# Shaping an antibody Fv against a phage protein

An exposed tyrosine stands out on a loop of the target, a phage protein, offering both a ring to pack against and a hydroxyl for hydrogen bonding. Much of the remaining site is rich in lysine and arginine.

Target sequence: MKVQYKVVRPFIDKHTRKRYKVGDIYECSLERFKSLFFKDNAYNEQYIVLDVLNNAKKAELLEVAKEHSIDVSEDNTKAEILKALEG

Starting Fv: VH: QVQLQESGPGLVKPSQTLSLTCSFSGFSLTNENYSVGWIRQPSGKGLEWLAYINYDDKKFYNPSLKSRLTISKDTSKNQVSLKITSVTAADTAVYFCARDGLIGIDYWGQGTLVTVSS VL: DIQMTQSTSSLSASVGDRVTITCRASQRIDGFVAWYQQKPGKAVKLLIYYTSYLHSGVPSRFSGSGSGTDYTLTISSLQQEDFATYFCQQDSTELVTFGQGTKLEIK

Here is the predicted structure of the unmutated complex.
Amino acid sequence: MKVQYKVVRPFIDKHTRKRYKVGDIYECSLERFKSLFFKDNAYNEQYIVLDVLNNAKKAELLEVAKEHSIDVSEDNTKAEILKALEG
Amino acid sequence: QVQLQESGPGLVKPSQTLSLTCSFSGFSLTNENYSVGWIRQPSGKGLEWLAYINYDDKKFYNPSLKSRLTISKDTSKNQVSLKITSVTAADTAVYFCARDGLIGIDYWGQGTLVTVSS
Amino acid sequence: DIQMTQSTSSLSASVGDRVTITCRASQRIDGFVAWYQQKPGKAVKLLIYYTSYLHSGVPSRFSGSGSGTDYTLTISSLQQEDFATYFCQQDSTELVTFGQGTKLEIK
């Protein structure tokens, strides 16, 4: 399943000097994702979330969550997993 | 805490090269979220952006001044330098060093006055 | 190039007043507008970024708004320490530009 990241707080990416506003699609490494998703950055804010398709299977969403270190399990509903991926 | 401090010559003669150094603390240019740059303010006038240098050594210059500007960094010393060649009286200004972070320019130095005079 | 124009160069007000400072872009921009406070002999201070986000440590009496070409900084109840020059700045392109400044003076 292809995963995109969606901007939820505006920022300027120094790699490219590109300005990102709420709703923009962002691409980055997993290490960068964790720093911008889990507030592990100098500003202590969440800047991105995962933007996954609603038609993805629950098993695919669980695998994406695991790859991104997001704490969900088979005991969660698909809706709960989607919500966790979007922050 | 984040601090930036400008160091410069005070007085420079016309046609010479103006050299400025920014020393900073509380962050490092090894961090991918930061660049450091220079802004100047001539007496009684507004702010004019000059240049930024990124953590990854990419450089960005104000196009109107690009041919006269050189920015560089020494990451191990937490220093950024700016050179302006062929100075004239129009280059007389207070020069500010500033950090450009994830949210834009968020910390400035106090500025250093440079006067171009014979 | 995007010019930022602050049509008011000087503004007189009293402690406790509500003050609004305006800034107009020469063309529509996407809201990467910041507001700065400048006092003589002191480092310039960031107040607001991306139009309306309050920088850490800035008092809540400061707020920002705007879209397109028109942007404002508001001080809801002016304090003695707020007398300063205020600049807007756009960072919506690779070229950073500043407004001319609005000096806020004691009435």

Binder residues carry H: for the heavy chain or L: for the light chain, while target residues, such as that tyrosine, Y43, have no prefix. Numbering is sequential along each chain and follows no antibody scheme. All structures and binding effects here are computed, and none has been tested experimentally. Each trial mutates the reference, meaning the best design so far.

## Trial 1: H:Y34F

For H:Y34F, the model predicts improved binding to the target. In CDR-H1, the tyrosine only grazes K14, A42 and Y43, whereas phenylalanine packs against A42 and Y43. Removing the hydroxyl probably lets the ring settle closer. Although H:Y55 loses its hydrogen bond to H15, this variant becomes the reference.

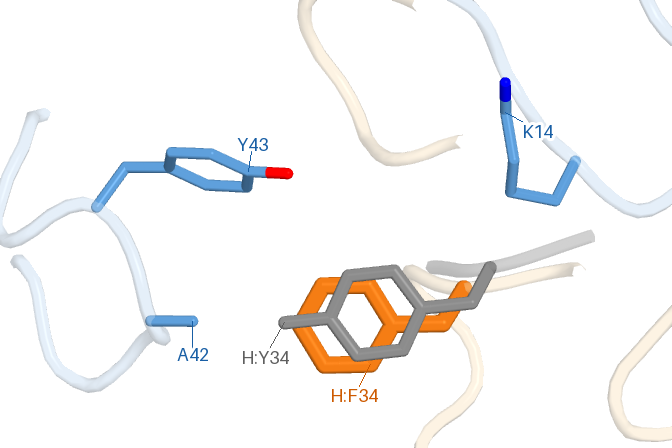
H:Y34F, with the old side chain gray, the new one orange, and target residues K14, A42 and Y43 blue. Throughout, dashed lines are the polar contacts of just the one model drawn; a bond that most other predictions lack is treated as absent in the text.

## Trial 2: L:E94D

Against the reference, L:E94D is predicted to leave binding about the same. The CDR-L3 glutamate has no steady target partner, while the shorter aspartate forms a salt bridge with R19. Such a pair may barely repay the cost of displacing water, and the mutation is set aside.

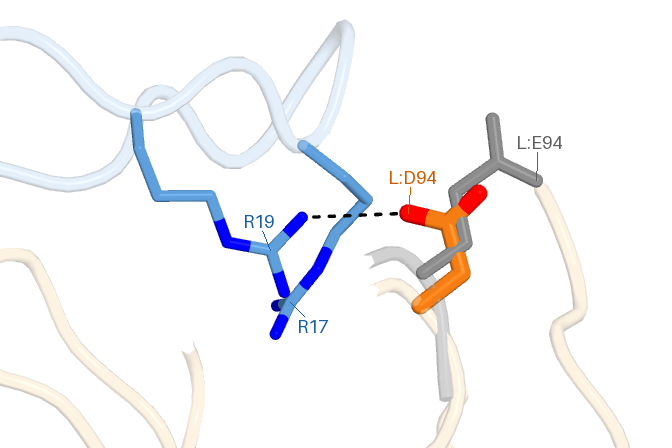
L:E94D with target residues R17 and R19.

## Trial 3: L:T93E

The computed effect of L:T93E on binding is neutral. This CDR-L3 position exchanges a glancing contact with R19 for packing against K18. The added acid forms no salt bridge despite its basic neighbors, and threonine stays.

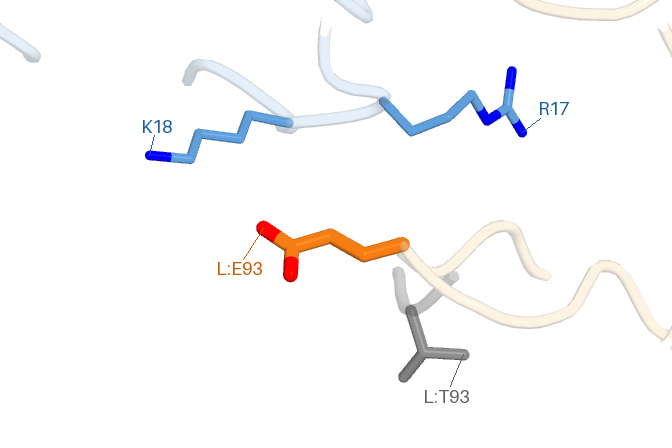
L:T93E near R17 and K18, with the old binder laid onto the new pose.

## Trial 4: H:I103L

With H:I103L, predicted binding goes down. Both side chains rest against Y43 from CDR-H3, so the contacts do not explain the loss. The β-branched shape of isoleucine may suit the loop better, and it is retained.

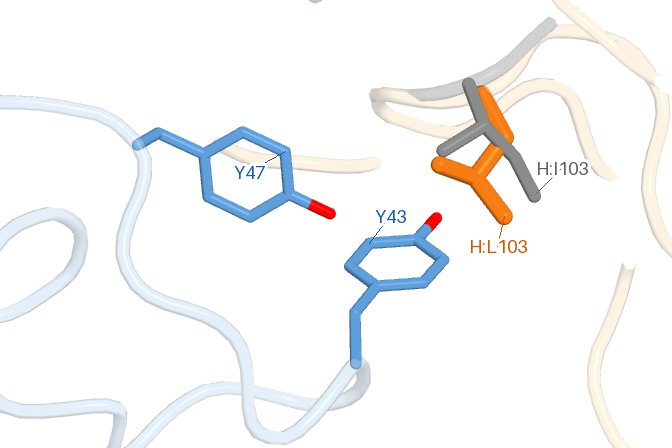
H:I103L with target residues Y43 and Y47.

## Trial 5: H:F60W

The H:F60W variant is a keeper, expected to bind the target better. Phenylalanine in CDR-H2 packs only against R17, while tryptophan extends across H15, T16 and R17. The broader ring plausibly covers this stretch more fully. H:Y55 also regains its hydrogen bond to H15, and the H:E32 backbone gains one to R32. The reference now carries H:Y34F and H:F60W.

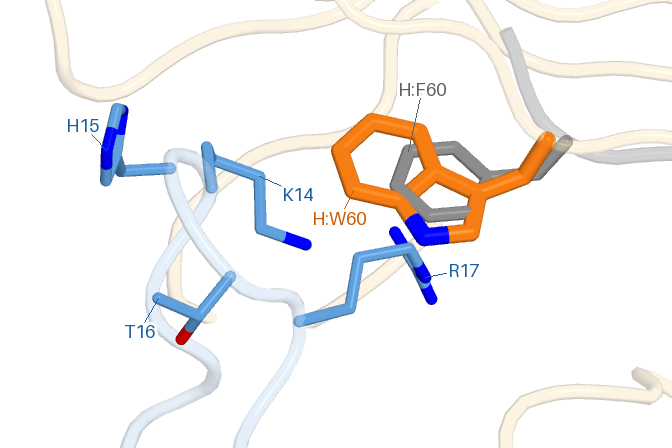
H:F60W with target residues K14, H15, T16 and R17.

## Trial 6: L:F32W

For L:F32W, the model predicts essentially unaltered binding. The CDR-L1 phenylalanine already lies against P10, F11, I12, R19 and K21, and tryptophan keeps all but K21. Here a larger ring seems to find no new surface, so the reference stands.

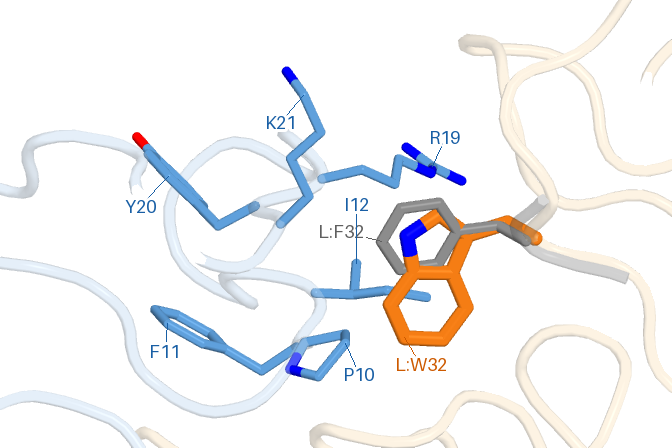
L:F32W with target residues P10, F11, I12, R19, Y20 and K21.

## Trial 7: H:F34Q

Against the reference, H:F34Q is predicted to make a poorer binder. Packing against A42 and Y43 gives way to faint contact with them and K14. Elsewhere, hydrogen bonds to R17 and H15 appear, but some packing is lost, as is the bond from H:D106 to Y43. With tyrosine and glutamine both trailing phenylalanine, the position appears to prefer a wholly nonpolar side chain. H:F34 stays.

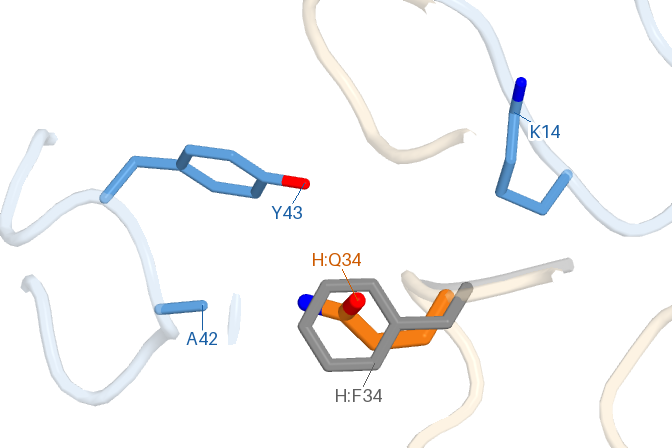
H:F34Q with target residues K14, A42 and Y43.

## Trial 8: H:R99I

The modeled effect of H:R99I on binding is detrimental. Arginine at the base of CDR-H3 only brushes Y43, and isoleucine makes no lasting contact, so direct interactions explain little. Other contacts shift: H:D100 loses packing against K14, for example, while H:I103 gains it against Y47. The arginine may help organize the loop, and it is kept.

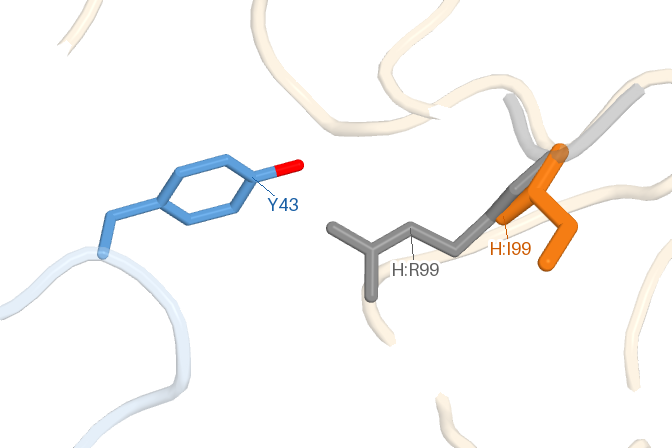
H:R99I with target residue Y43.

## Trial 9: H:Y55R

With H:Y55R, predicted binding stays about level. The CDR-H2 tyrosine packs against H15 and hydrogen bonds to it, whereas arginine scarcely reaches it. New hydrogen bonds to H15 from H:E32 and H:D56 may compensate. The reference is unchanged.

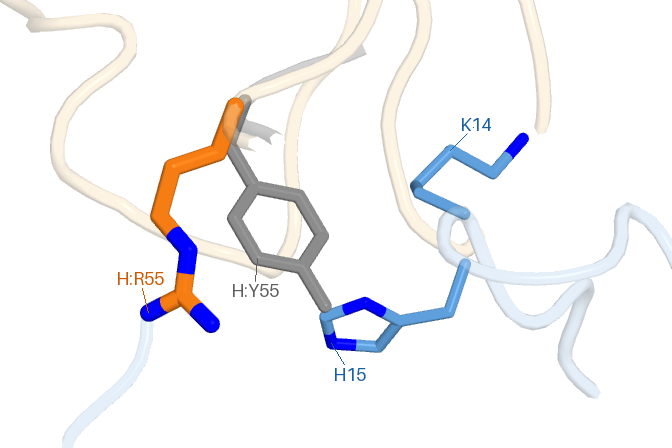
H:Y55R with target residues K14 and H15.

## Trial 10: H:D106R

The H:D106R variant is one to drop, predicted to bind far worse. The CDR-H3 aspartate hydrogen bonds to Y43. With arginine, the complex cannot be modeled reliably, so its contacts are unknown. A long cation is presumably a poor substitute for a short hydrogen bond acceptor.

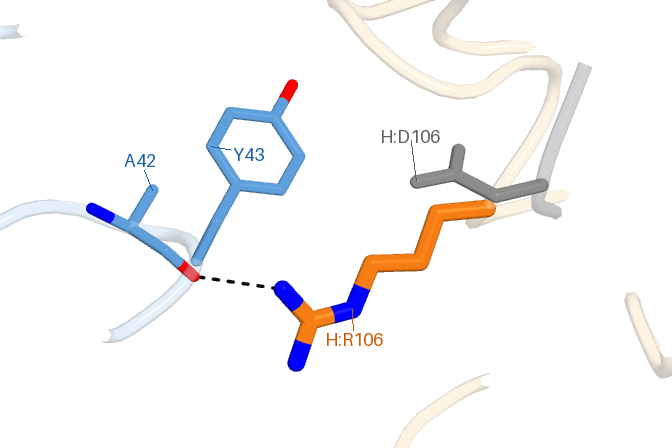
H:D106R with target residues A42 and Y43.

## Trial 11: L:D91K

For L:D91K, the model predicts impaired binding. The CDR-L3 aspartate packs against I12 and forms salt bridges with R17 and R19. Lysine preserves only the backbone hydrogen bond to R19 and puts a positive charge near K14, while H:W60 loses its packing against H15 and T16. Trading attraction for repulsion is the likely cost, and aspartate stays.

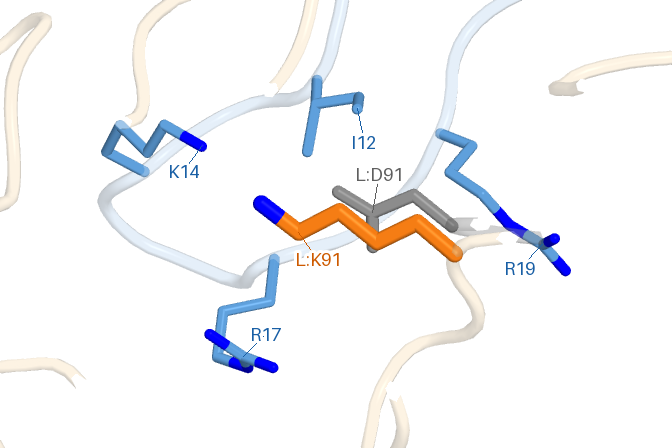
L:D91K with target residues I12, K14, R17 and R19.

## Trial 12: H:D106I

Against the reference, H:D106I is predicted to make a far poorer binder. Isoleucine packs against Y43 but cannot hydrogen bond to it as aspartate does, and H:W60 again loses contact with H15 and T16. Gains elsewhere, including a salt bridge from L:D91 to K14, do not rescue it. Since cationic and nonpolar replacements both fare badly, the carboxylate itself probably matters. H:D106 is retained.

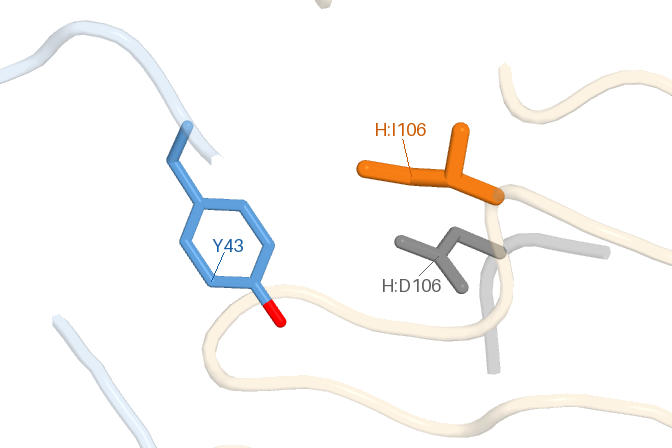
H:D106I with target residue Y43.

## Trial 13: H:Y55H

The computed effect of H:Y55H on binding is neutral. Histidine reproduces tyrosine's packing and hydrogen bond with H15, which H:E32 now engages too. Together with the arginine variant, this suggests a tolerant position. The reference keeps tyrosine.

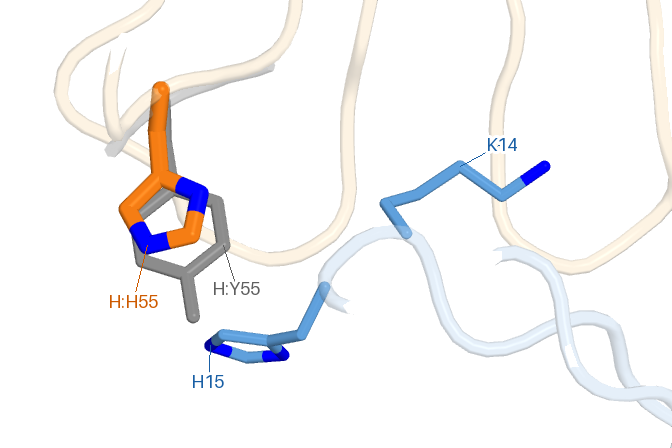
H:Y55H with target residues K14 and H15.

## Trial 14: L:S92D

With L:S92D, predicted binding holds roughly steady. Serine and aspartate alike only skim R19 from CDR-L3. A salt bridge appears between L:D30 and K21, while the H:E32 backbone loses its bond to R32, changes that may offset each other. The mutation is not carried forward.

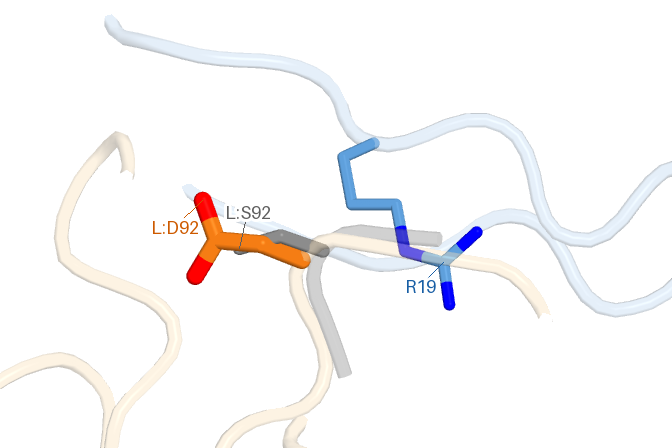
L:S92D with target residue R19.

## Trial 15: H:N33D

The H:N33D variant is one to keep, expected to bind the target better. Asparagine in CDR-H1 hydrogen bonds to R32 and S35. Aspartate instead forms a salt bridge with the helix residue R32, packs against A42 and hydrogen bonds to the A42 backbone. H:D106 also gains packing against Y43, although H:L102 and H:E32 give up some contacts. The likely benefit is a complementary charge, added without extra bulk where the side chain already meets an arginine.

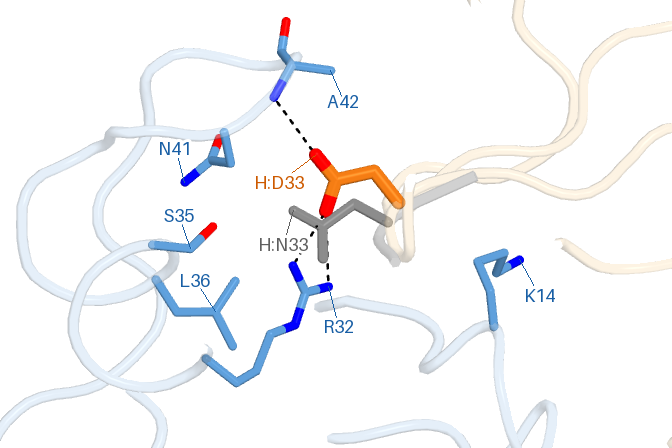
H:N33D with target residues K14, R32, S35, L36, N41 and A42.

## The resulting design

The best design overall combines H:Y34F, H:F60W and H:N33D. It is predicted to bind far better than the starting Fv, and its interface is modeled with confidence.

Final Fv: VH: QVQLQESGPGLVKPSQTLSLTCSFSGFSLTNEDFSVGWIRQPSGKGLEWLAYINYDDKKWYNPSLKSRLTISKDTSKNQVSLKITSVTAADTAVYFCARDGLIGIDYWGQGTLVTVSS VL: DIQMTQSTSSLSASVGDRVTITCRASQRIDGFVAWYQQKPGKAVKLLIYYTSYLHSGVPSRFSGSGSGTDYTLTISSLQQEDFATYFCQQDSTELVTFGQGTKLEIK

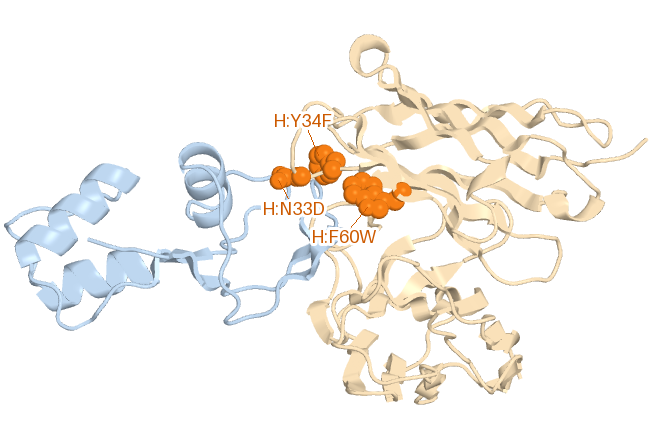
The whole final complex, with the target pale blue, the binder pale orange, and side chains that differ from the start as orange spheres.

## What this target wants from a binder

Around Y43, the predictions favor nonpolar packing from H:F34, H:L102 and H:I103, together with a hydrogen bond from H:D106, the most sensitive position tried. They also favor acids that meet the target's basic residues directly: H:E32 and H:D33 at R32, H:D100 at K14 and R17, and L:D91 at R17 and R19. Of these binder residues, H:E32, H:D100 and H:L102 are never mutated, so their roles rest on modeled contacts alone.

A broad ring at H:W60 suits the stretch from H15 to R17, while phenylalanine suffices at L:F32. H:Y55 tolerates both replacements tried, and new acidic side chains at L:S92, L:T93 or L:E94 bring no predicted gain.

The models argue against polar groups at H:F34, a positive charge at L:D91 and loss of the H:D106 carboxylate. They also disfavor leucine at H:I103 and isoleucine at H:R99, mutations that direct contacts alone would make look harmless.